# Designing a Minibinder Against Thiamine Pyrophosphokinase

The target is thiamine pyrophosphokinase.

Target sequence: MSSHHIVREKQEPALLVLGMNNFEEELLGQLLEWSPTVITTPDTAEKLNSFGIKVDWIIGDAAEGDLQSDVKLIPVNNDSLAVAALKFLTANSYPAVNIITDAPGLSEFLPYAAKINLVIFNSEQKIYPVTTGFSKWKPAGEQIEILTKSNTLQYSGLQSSKSGIYKTTADGFFNLQFEEPFLLIAEALN

Starting binder, 64 residues: RRRRYYERLIRDYLEMSPDEQQEFLNRLLDNRGDRDYRFEIRFLIRQLIREGYYEIAREILRRM

Folding the sequences together gives this model.
Amino acid sequence: MSSHHIVREKQEPALLVLGMNNFEEELLGQLLEWSPTVITTPDTAEKLNSFGIKVDWIIGDAAEGDLQSDVKLIPVNNDSLAVAALKFLTANSYPAVNIITDAPGLSEFLPYAAKINLVIFNSEQKIYPVTTGFSKWKPAGEQIEILTKSNTLQYSGLQSSKSGIYKTTADGFFNLQFEEPFLLIAEALN
Amino acid sequence: RRRRYYERLIRDYLEMSPDEQQEFLNRLLDNRGDRDYRFEIRFLIRQLIREGYYEIAREILRRM
């Protein structure tokens, strides 16, 4: 049995840094504790290098002489940088990715939510998939947004304020039950 | 806002019976749906130590 290999090596999320404006360095450090393959853009690569962070892949075209010799390139092929990276990750059988982005919307990421376990961080929110029975402790009054439509959702510990937007009703665990394979939820990073 | 978060959690925990405290910690640490949740727990531990709740912090560390 080699379950040891399967569990640890194949569940490590990649780290995709598409932009990191106003992103907390402590949170970046936490995401690096996964020992991830680091994928970024040409513009962001120099910032990561200035923090001493090794970059494994850069999305786009760059001459080999402009980069360190051990950095690899992901071709763009008329895609956006986000889509090129997500195609690369899915084609190379990465099961998971943590994404840091400056993008105001999620439209480029959503088509990949069923193909790769993706968690998205911007300066304000963490967006991630949950399966039925998900439960998490929160103080009262915290906002939870459910980004995917569900006709089967049942919940406890939450009160609806608008379509898809909820607040925790008390200090304690909220719970989500639903029949969909997963839902995407967002919570504030504060 | 983060300070208020941990103050509420600690207060609620301290008002529980010992059996309720054990179940609370088990449930708190069994959050497999959010793979980065362990970092929130580490922040909680640092806050507990800073405020002098060493036994609670030790018990959480033992379970991780």

Every structure here is computed, not measured, and each change in binding is read from how a structure prediction model scores the variant's interface.

## The loop between helices 2 and 3

Does G33F + R35F, in the binder's loop, reduce its affinity for the target?

Yes, the prediction is that it reduces it, so the starting design stays the incumbent. Before the change, the binder's R35 packs on the target's W34 and V119 and hydrogen-bonds to N98, N117 and the backbone of V97. F35 packs on Y128, V130 and F134 instead, while the backbone of F33 hydrogen-bonds to N117. The pose also shifts. A likely reason is that phenylalanine can't replace the arginine's polar contacts, though the two mutations aren't separated here.

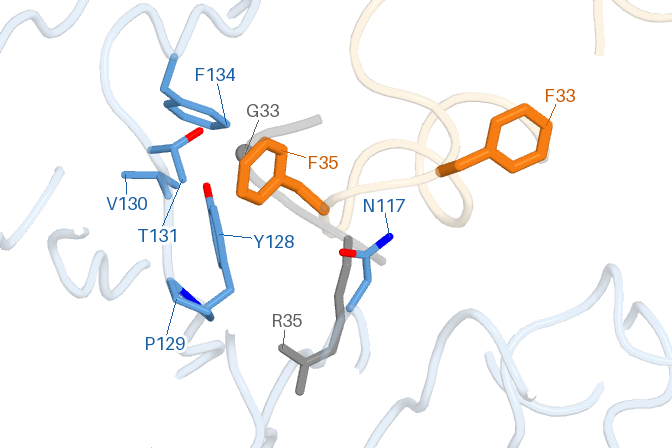
G33F + R35F, with the old binder laid onto the new pose, near target residues N117, Y128, P129, V130, T131 and F134; the old side chains are gray, the new ones orange and the target's residues blue. Throughout, dashed lines are the polar contacts of just the one model drawn; the text follows the consensus of the predictions, so the two can differ.

## The N-terminal end and the acidic patch

Does R1M + Y5M + Y37F, at the N-terminus, helix 1 and the start of helix 3, bring about stronger binding than that of the incumbent?

Yes, stronger binding is predicted, and this variant becomes the incumbent. The contacts don't explain why. R1 had held the target's N190, but M1 has no lasting contact. M5 still packs on K138 and P139 but gives up W137, and F37 loses Y37's packing on K136. The pose shifts, and the gain belongs to the three mutations together.

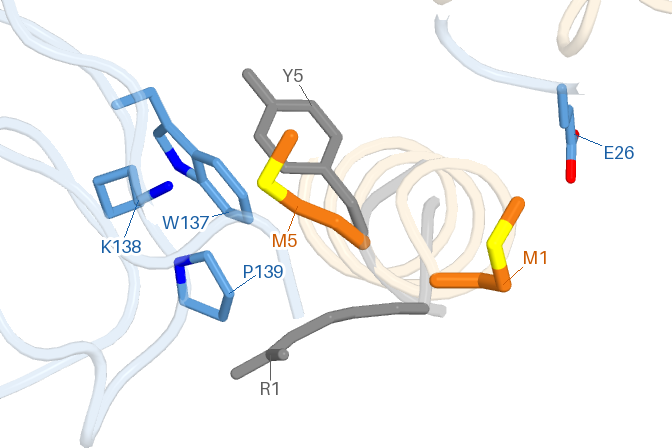
R1M and Y5M, with the old binder laid onto the new pose, near target residues E26, W137, K138 and P139.

If the L9M + D36E variant were made, with one mutation in helix 1 and one in the loop, would it lose grip on the target?

Yes, its grip is expected to loosen, and the incumbent stays. M9 packs on the target's W137 just as L9 did, and E36 keeps D36's salt bridges with K126 and K136. The visible loss is next door, where the binder's R35 drops its hydrogen bond to N117 and its packing on P129. Perhaps the longer acid disturbs the loop, but this variant alone can't show that.

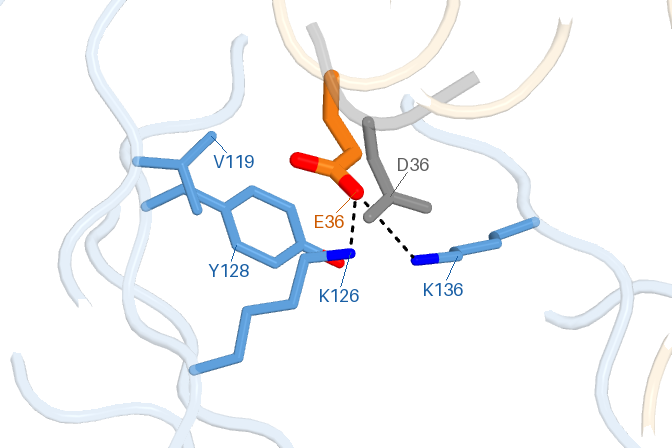
D36E near target residues V119, K126, Y128 and K136.

Estimate whether R27I + D36T + E40R, spread over helix 2, the loop and helix 3, improves, impairs or maintains binding.

It likely impairs binding, by a wide margin, and the incumbent stays. In the incumbent, D36 and E40 both form salt bridges with the target's K126 and K136, while R27 packs on F173. The variant's modelled pose is too uncertain for its new contacts to be read. Charge offers a plausible reason: one acid becomes neutral and the other becomes a base facing two lysines. The share owed to R27I is unknown.

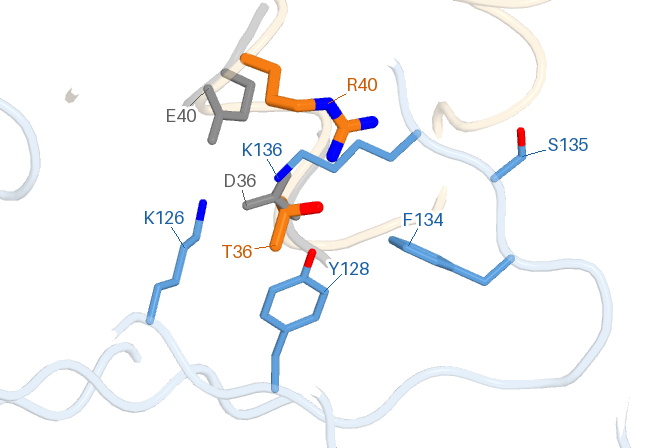
D36T and E40R, with the variant laid onto the earlier pose, near target residues K126, Y128, F134, S135 and K136.

## The two ends of helix 1 and their neighbors

Is the M1Q + L28I variant, changed at the N-terminus and in helix 2, going to bind the target worse?

Yes, much worse by prediction, so the incumbent remains. Yet little in the contacts accounts for so large a drop. Q1 only grazes the target's N190, where M1 had no steady partner, and I28 packs on F173 more firmly than L28 did. R35 loses its hydrogen bond to N117, which seems too small a change to be the whole story.

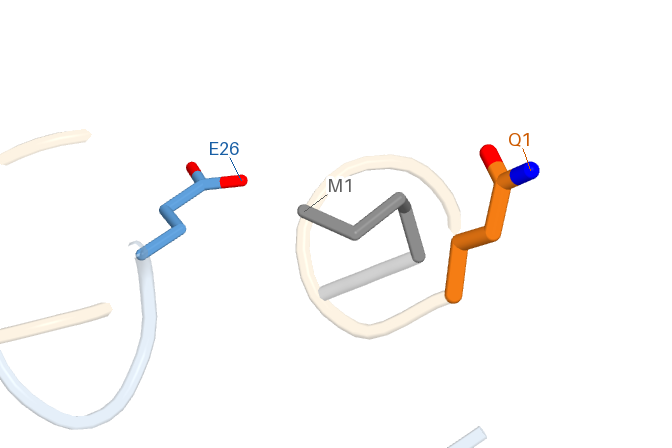
M1Q near target residue E26.

Does R8Y + F43H, in helices 1 and 3, reduce the binder's affinity for the target?

Yes, a reduction is predicted, and the incumbent stays. R8 had packed on the target's P139 and formed a salt bridge with D171; Y8 packs on W137 instead. F43 had packed on Q30, but H43 finds no steady contact. M5 also lets go of K138 and P139. Losing the charge pairing with D171 is a reasonable suspect, with F43H possibly adding to the harm.

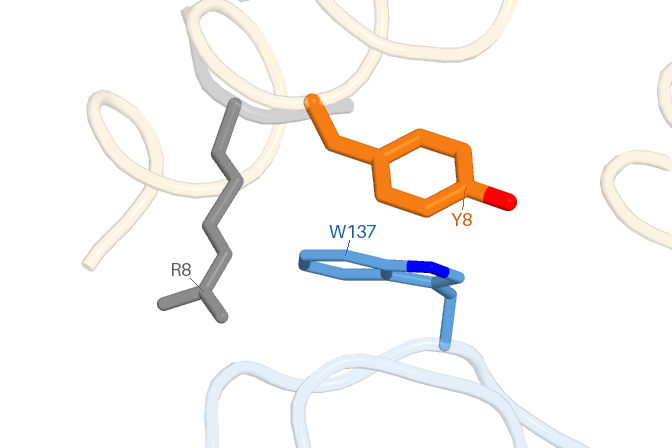
R8Y, with the old binder laid onto the new pose, near target residue W137.

## Positions 9, 34 and 35

Does L9M + R35F bring about stronger binding than that of the incumbent?

No, binding is predicted to weaken, and the incumbent holds. M9 again packs on the target's W137 as L9 did. F35 packs on P13, A96 and N117, but R35's hydrogen bond to N117 is gone. The likely reason is the same as in the first variant: an aromatic ring fills space here without supplying the arginine's polar contact.

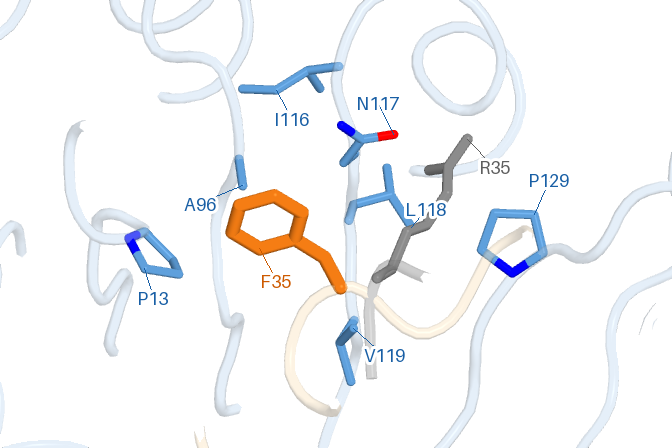
R35F near target residues P13, A96, I116, N117, L118, V119 and P129.

If the D34T variant were made, changing only the loop, would it lose grip on the target?

Yes, its grip is predicted to loosen, leaving the incumbent in place. The listed contacts don't show why, since T34 packs on the target's F134 just as D34 did. The mutation does remove a negative charge from a region with lysines nearby, which may matter even without a direct salt bridge.

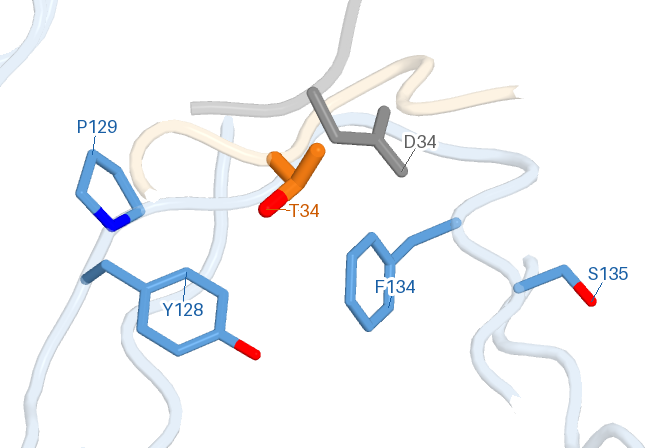
D34T near target residues Y128, P129, F134 and S135.

Estimate whether L9M alone, in helix 1, improves, impairs or maintains binding.

It likely improves binding, and the variant becomes the incumbent. The residue's own contact is unchanged: both side chains pack on the target's W137. The binder's R35, however, now packs on P13 and hydrogen-bonds to N98 and the backbone of V97, while D34 loses its packing on F134. This result also clarifies two earlier ones. L9M helps by itself in the same background, so the weakening seen beside it probably came from D36E in one case and R35F in the other.

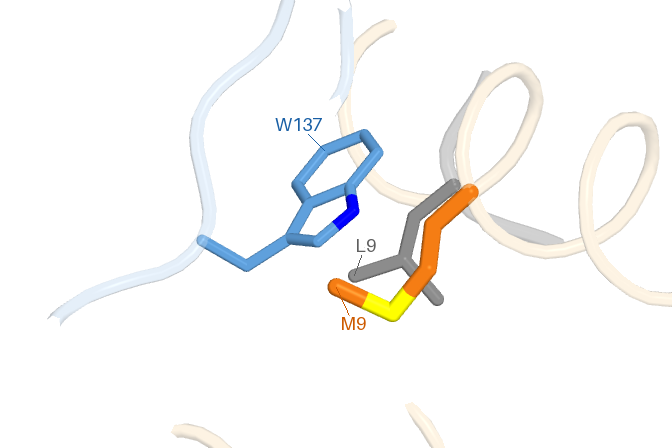
L9M near target residue W137.

## The N-terminus and helix 3

Is the M1Y + F39Y variant going to bind the target worse?

No, better by prediction, and it becomes the incumbent. M1 had packed only on the target's N190. Y1 hydrogen-bonds to K138 and E142 and packs on E142, L189 and N190. Y39 keeps F39's packing on W34, adds E12 and P13, and hydrogen-bonds to E12. E40 loses its salt bridge with K136. Tyrosine's mix of aromatic and polar character likely suits both places, though the mutations share the credit.

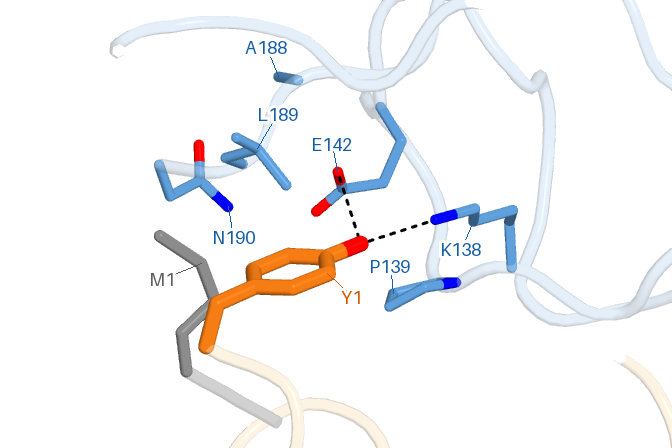
M1Y near target residues K138, P139, E142, A188, L189 and N190.

## Helix 2, with helix 1 and the loop

Does D12F + R27N + G33F reduce the binder's affinity for the target?

Yes, a sharp reduction is predicted, and the incumbent stays. D12 sits close to the target's D171, a pairing of like charges, and F12 removes that while packing on W137 and D171. N27 still packs on F173, and F33 gains no steady contact. Elsewhere, R2 loses its hydrogen bond to Q30 and D34 its packing on F134. The pose shifts, and no single mutation can be blamed.

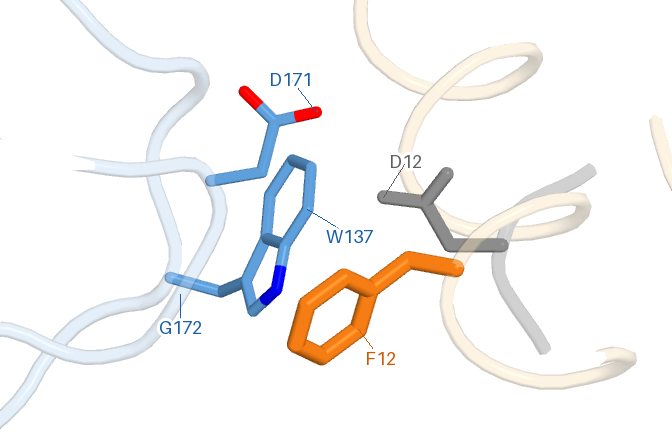
D12F near target residues W137, D171 and G172.

Does F24I + R27I + R35V bring about stronger binding than that of the incumbent?

No, binding is predicted to weaken greatly, so the incumbent stays. F24 had packed on the target's W137 and F173; I24 keeps only F173. I27 moves from F173 to F134 and S135. V35 packs on L31, and all of R35's hydrogen bonds disappear. The binder settles in a different pose, probably in part because valine is too small and nonpolar to do the arginine's work.

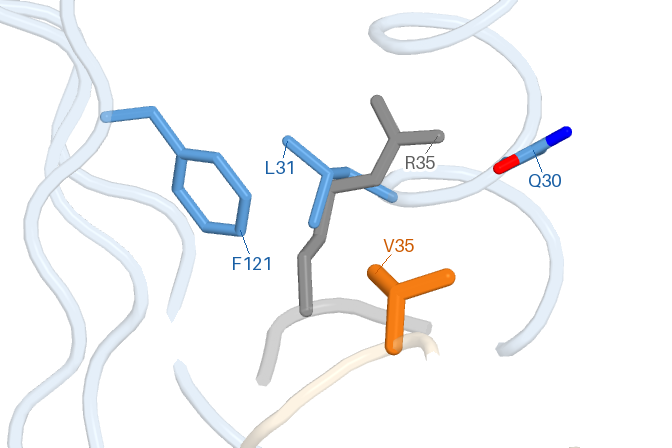
R35V, with the old binder laid onto the new pose, near target residues Q30, L31 and F121.

If the F24S + D34Q variant were made, would it lose grip on the target?

Yes, its grip is expected to loosen, and the incumbent stays. S24 merely grazes the target's F173 and gives up W137. Q34 actually gains, hydrogen-bonding to T131 and its backbone while still packing on F134. Those additions don't rescue the variant, perhaps because serine is too small to replace the phenylalanine's packing.

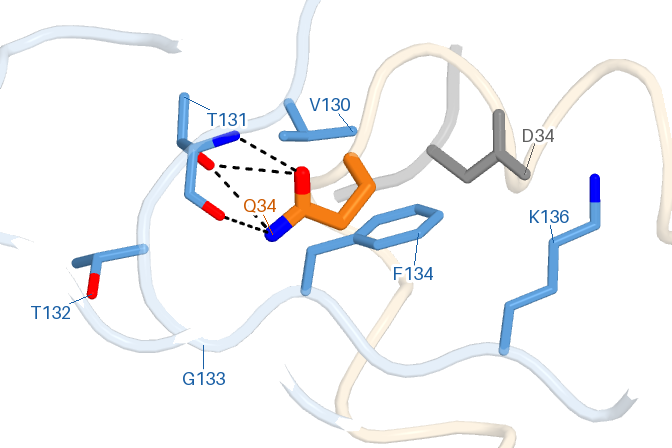
D34Q near target residues V130, T131, T132, G133, F134 and K136.

## The N-terminal end again

Estimate whether M5Y, a single mutation in helix 1, improves, impairs or maintains binding.

It likely impairs binding, and by a large amount; the incumbent stays. M5 packs on the target's W137 and P139, whereas Y5 packs on K138 and P139. Meanwhile the binder's Y1 loses its hydrogen bonds to K138 and E142. The bulkier ring may crowd its neighbor, which would outweigh new salt bridges from E40 to K136 and from R42 to E12.

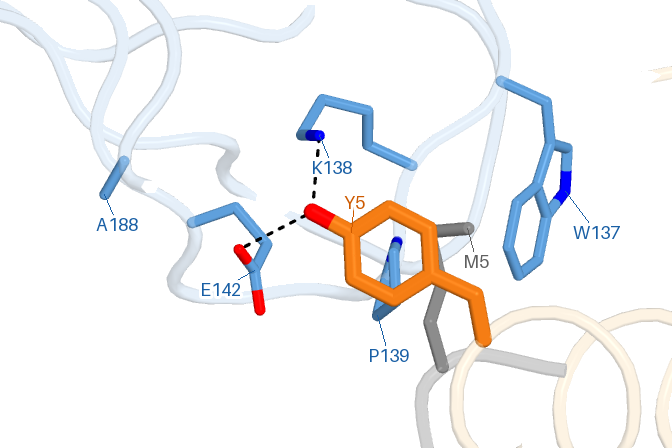
M5Y near target residues W137, K138, P139, E142 and A188.

Is the R2Y + R27D + R38Q variant, changed in all three helices, going to bind the target worse?

No, better by prediction, and it becomes the incumbent. R2 had one hydrogen bond, to the target's Q30; Y2 packs on L27 and Q30 and hydrogen-bonds to K126. D27 still packs on F173, while Q38 loses R38's salt bridge with E12. The pose shifts, and Y1 now hydrogen-bonds to K136 and E187. Y2's added packing is a plausible source of the gain, but the three mutations aren't separated.

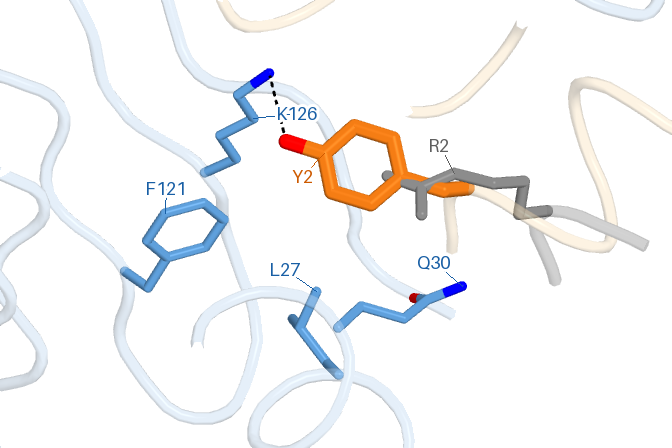
R2Y near target residues L27, Q30, F121 and K126.

That last variant is the best design overall, predicted to bind far better than the starting one.

Final binder: YYRRMYERMIRDYLEMSPDEQQEFLNDLLDNRGDRDFQYEIRFLIRQLIREGYYEIAREILRRM

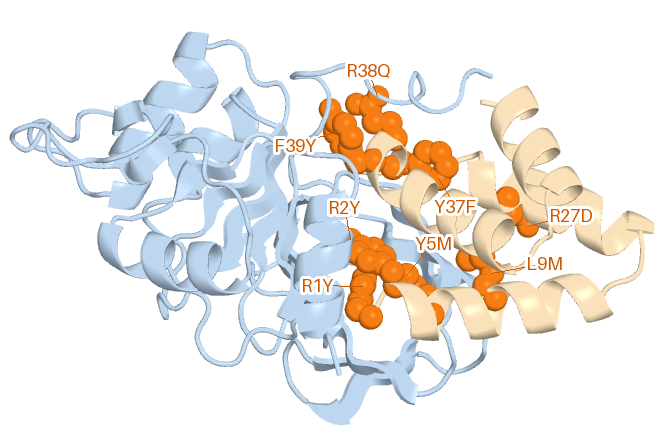
The whole final complex, with the target pale blue, the binder pale orange and the side chains that differ from the start shown as orange spheres.

## What this target wants from a binder

The predictions favor a flexible, slim helix 1 against the target's W137: methionine at 9 beats leucine, and methionine at 5 beats tyrosine, each shown by a single mutation. Tyrosines at 1, 2 and 39 appear in improved variants, always in company, and offer both packing and hydrogen bonds.

In the loop, keep R35, since every phenylalanine or valine variant there is predicted to be weaker. Keep D34 too: threonine alone weakens binding, and glutamine does no better beside F24S. D36 looks preferable to glutamate. E40 suits the target's K126 and K136, and R8 suits D171, though their replacements were tried only in combinations. R42, R46 and R50 face the target's acids E12 and E33 and were never varied.

Avoid trimming F24, which packs on W137 and F173; both smaller replacements came in weakened variants. G33F also appears only in weakened variants, so glycine is the cautious choice. Position 27 remains unsettled: aspartate sits in the best design, while isoleucine and asparagine occur only in losing combinations. So does D12, whose like charge near D171 looks unfavorable, yet whose only tested replacement came in a much weaker variant.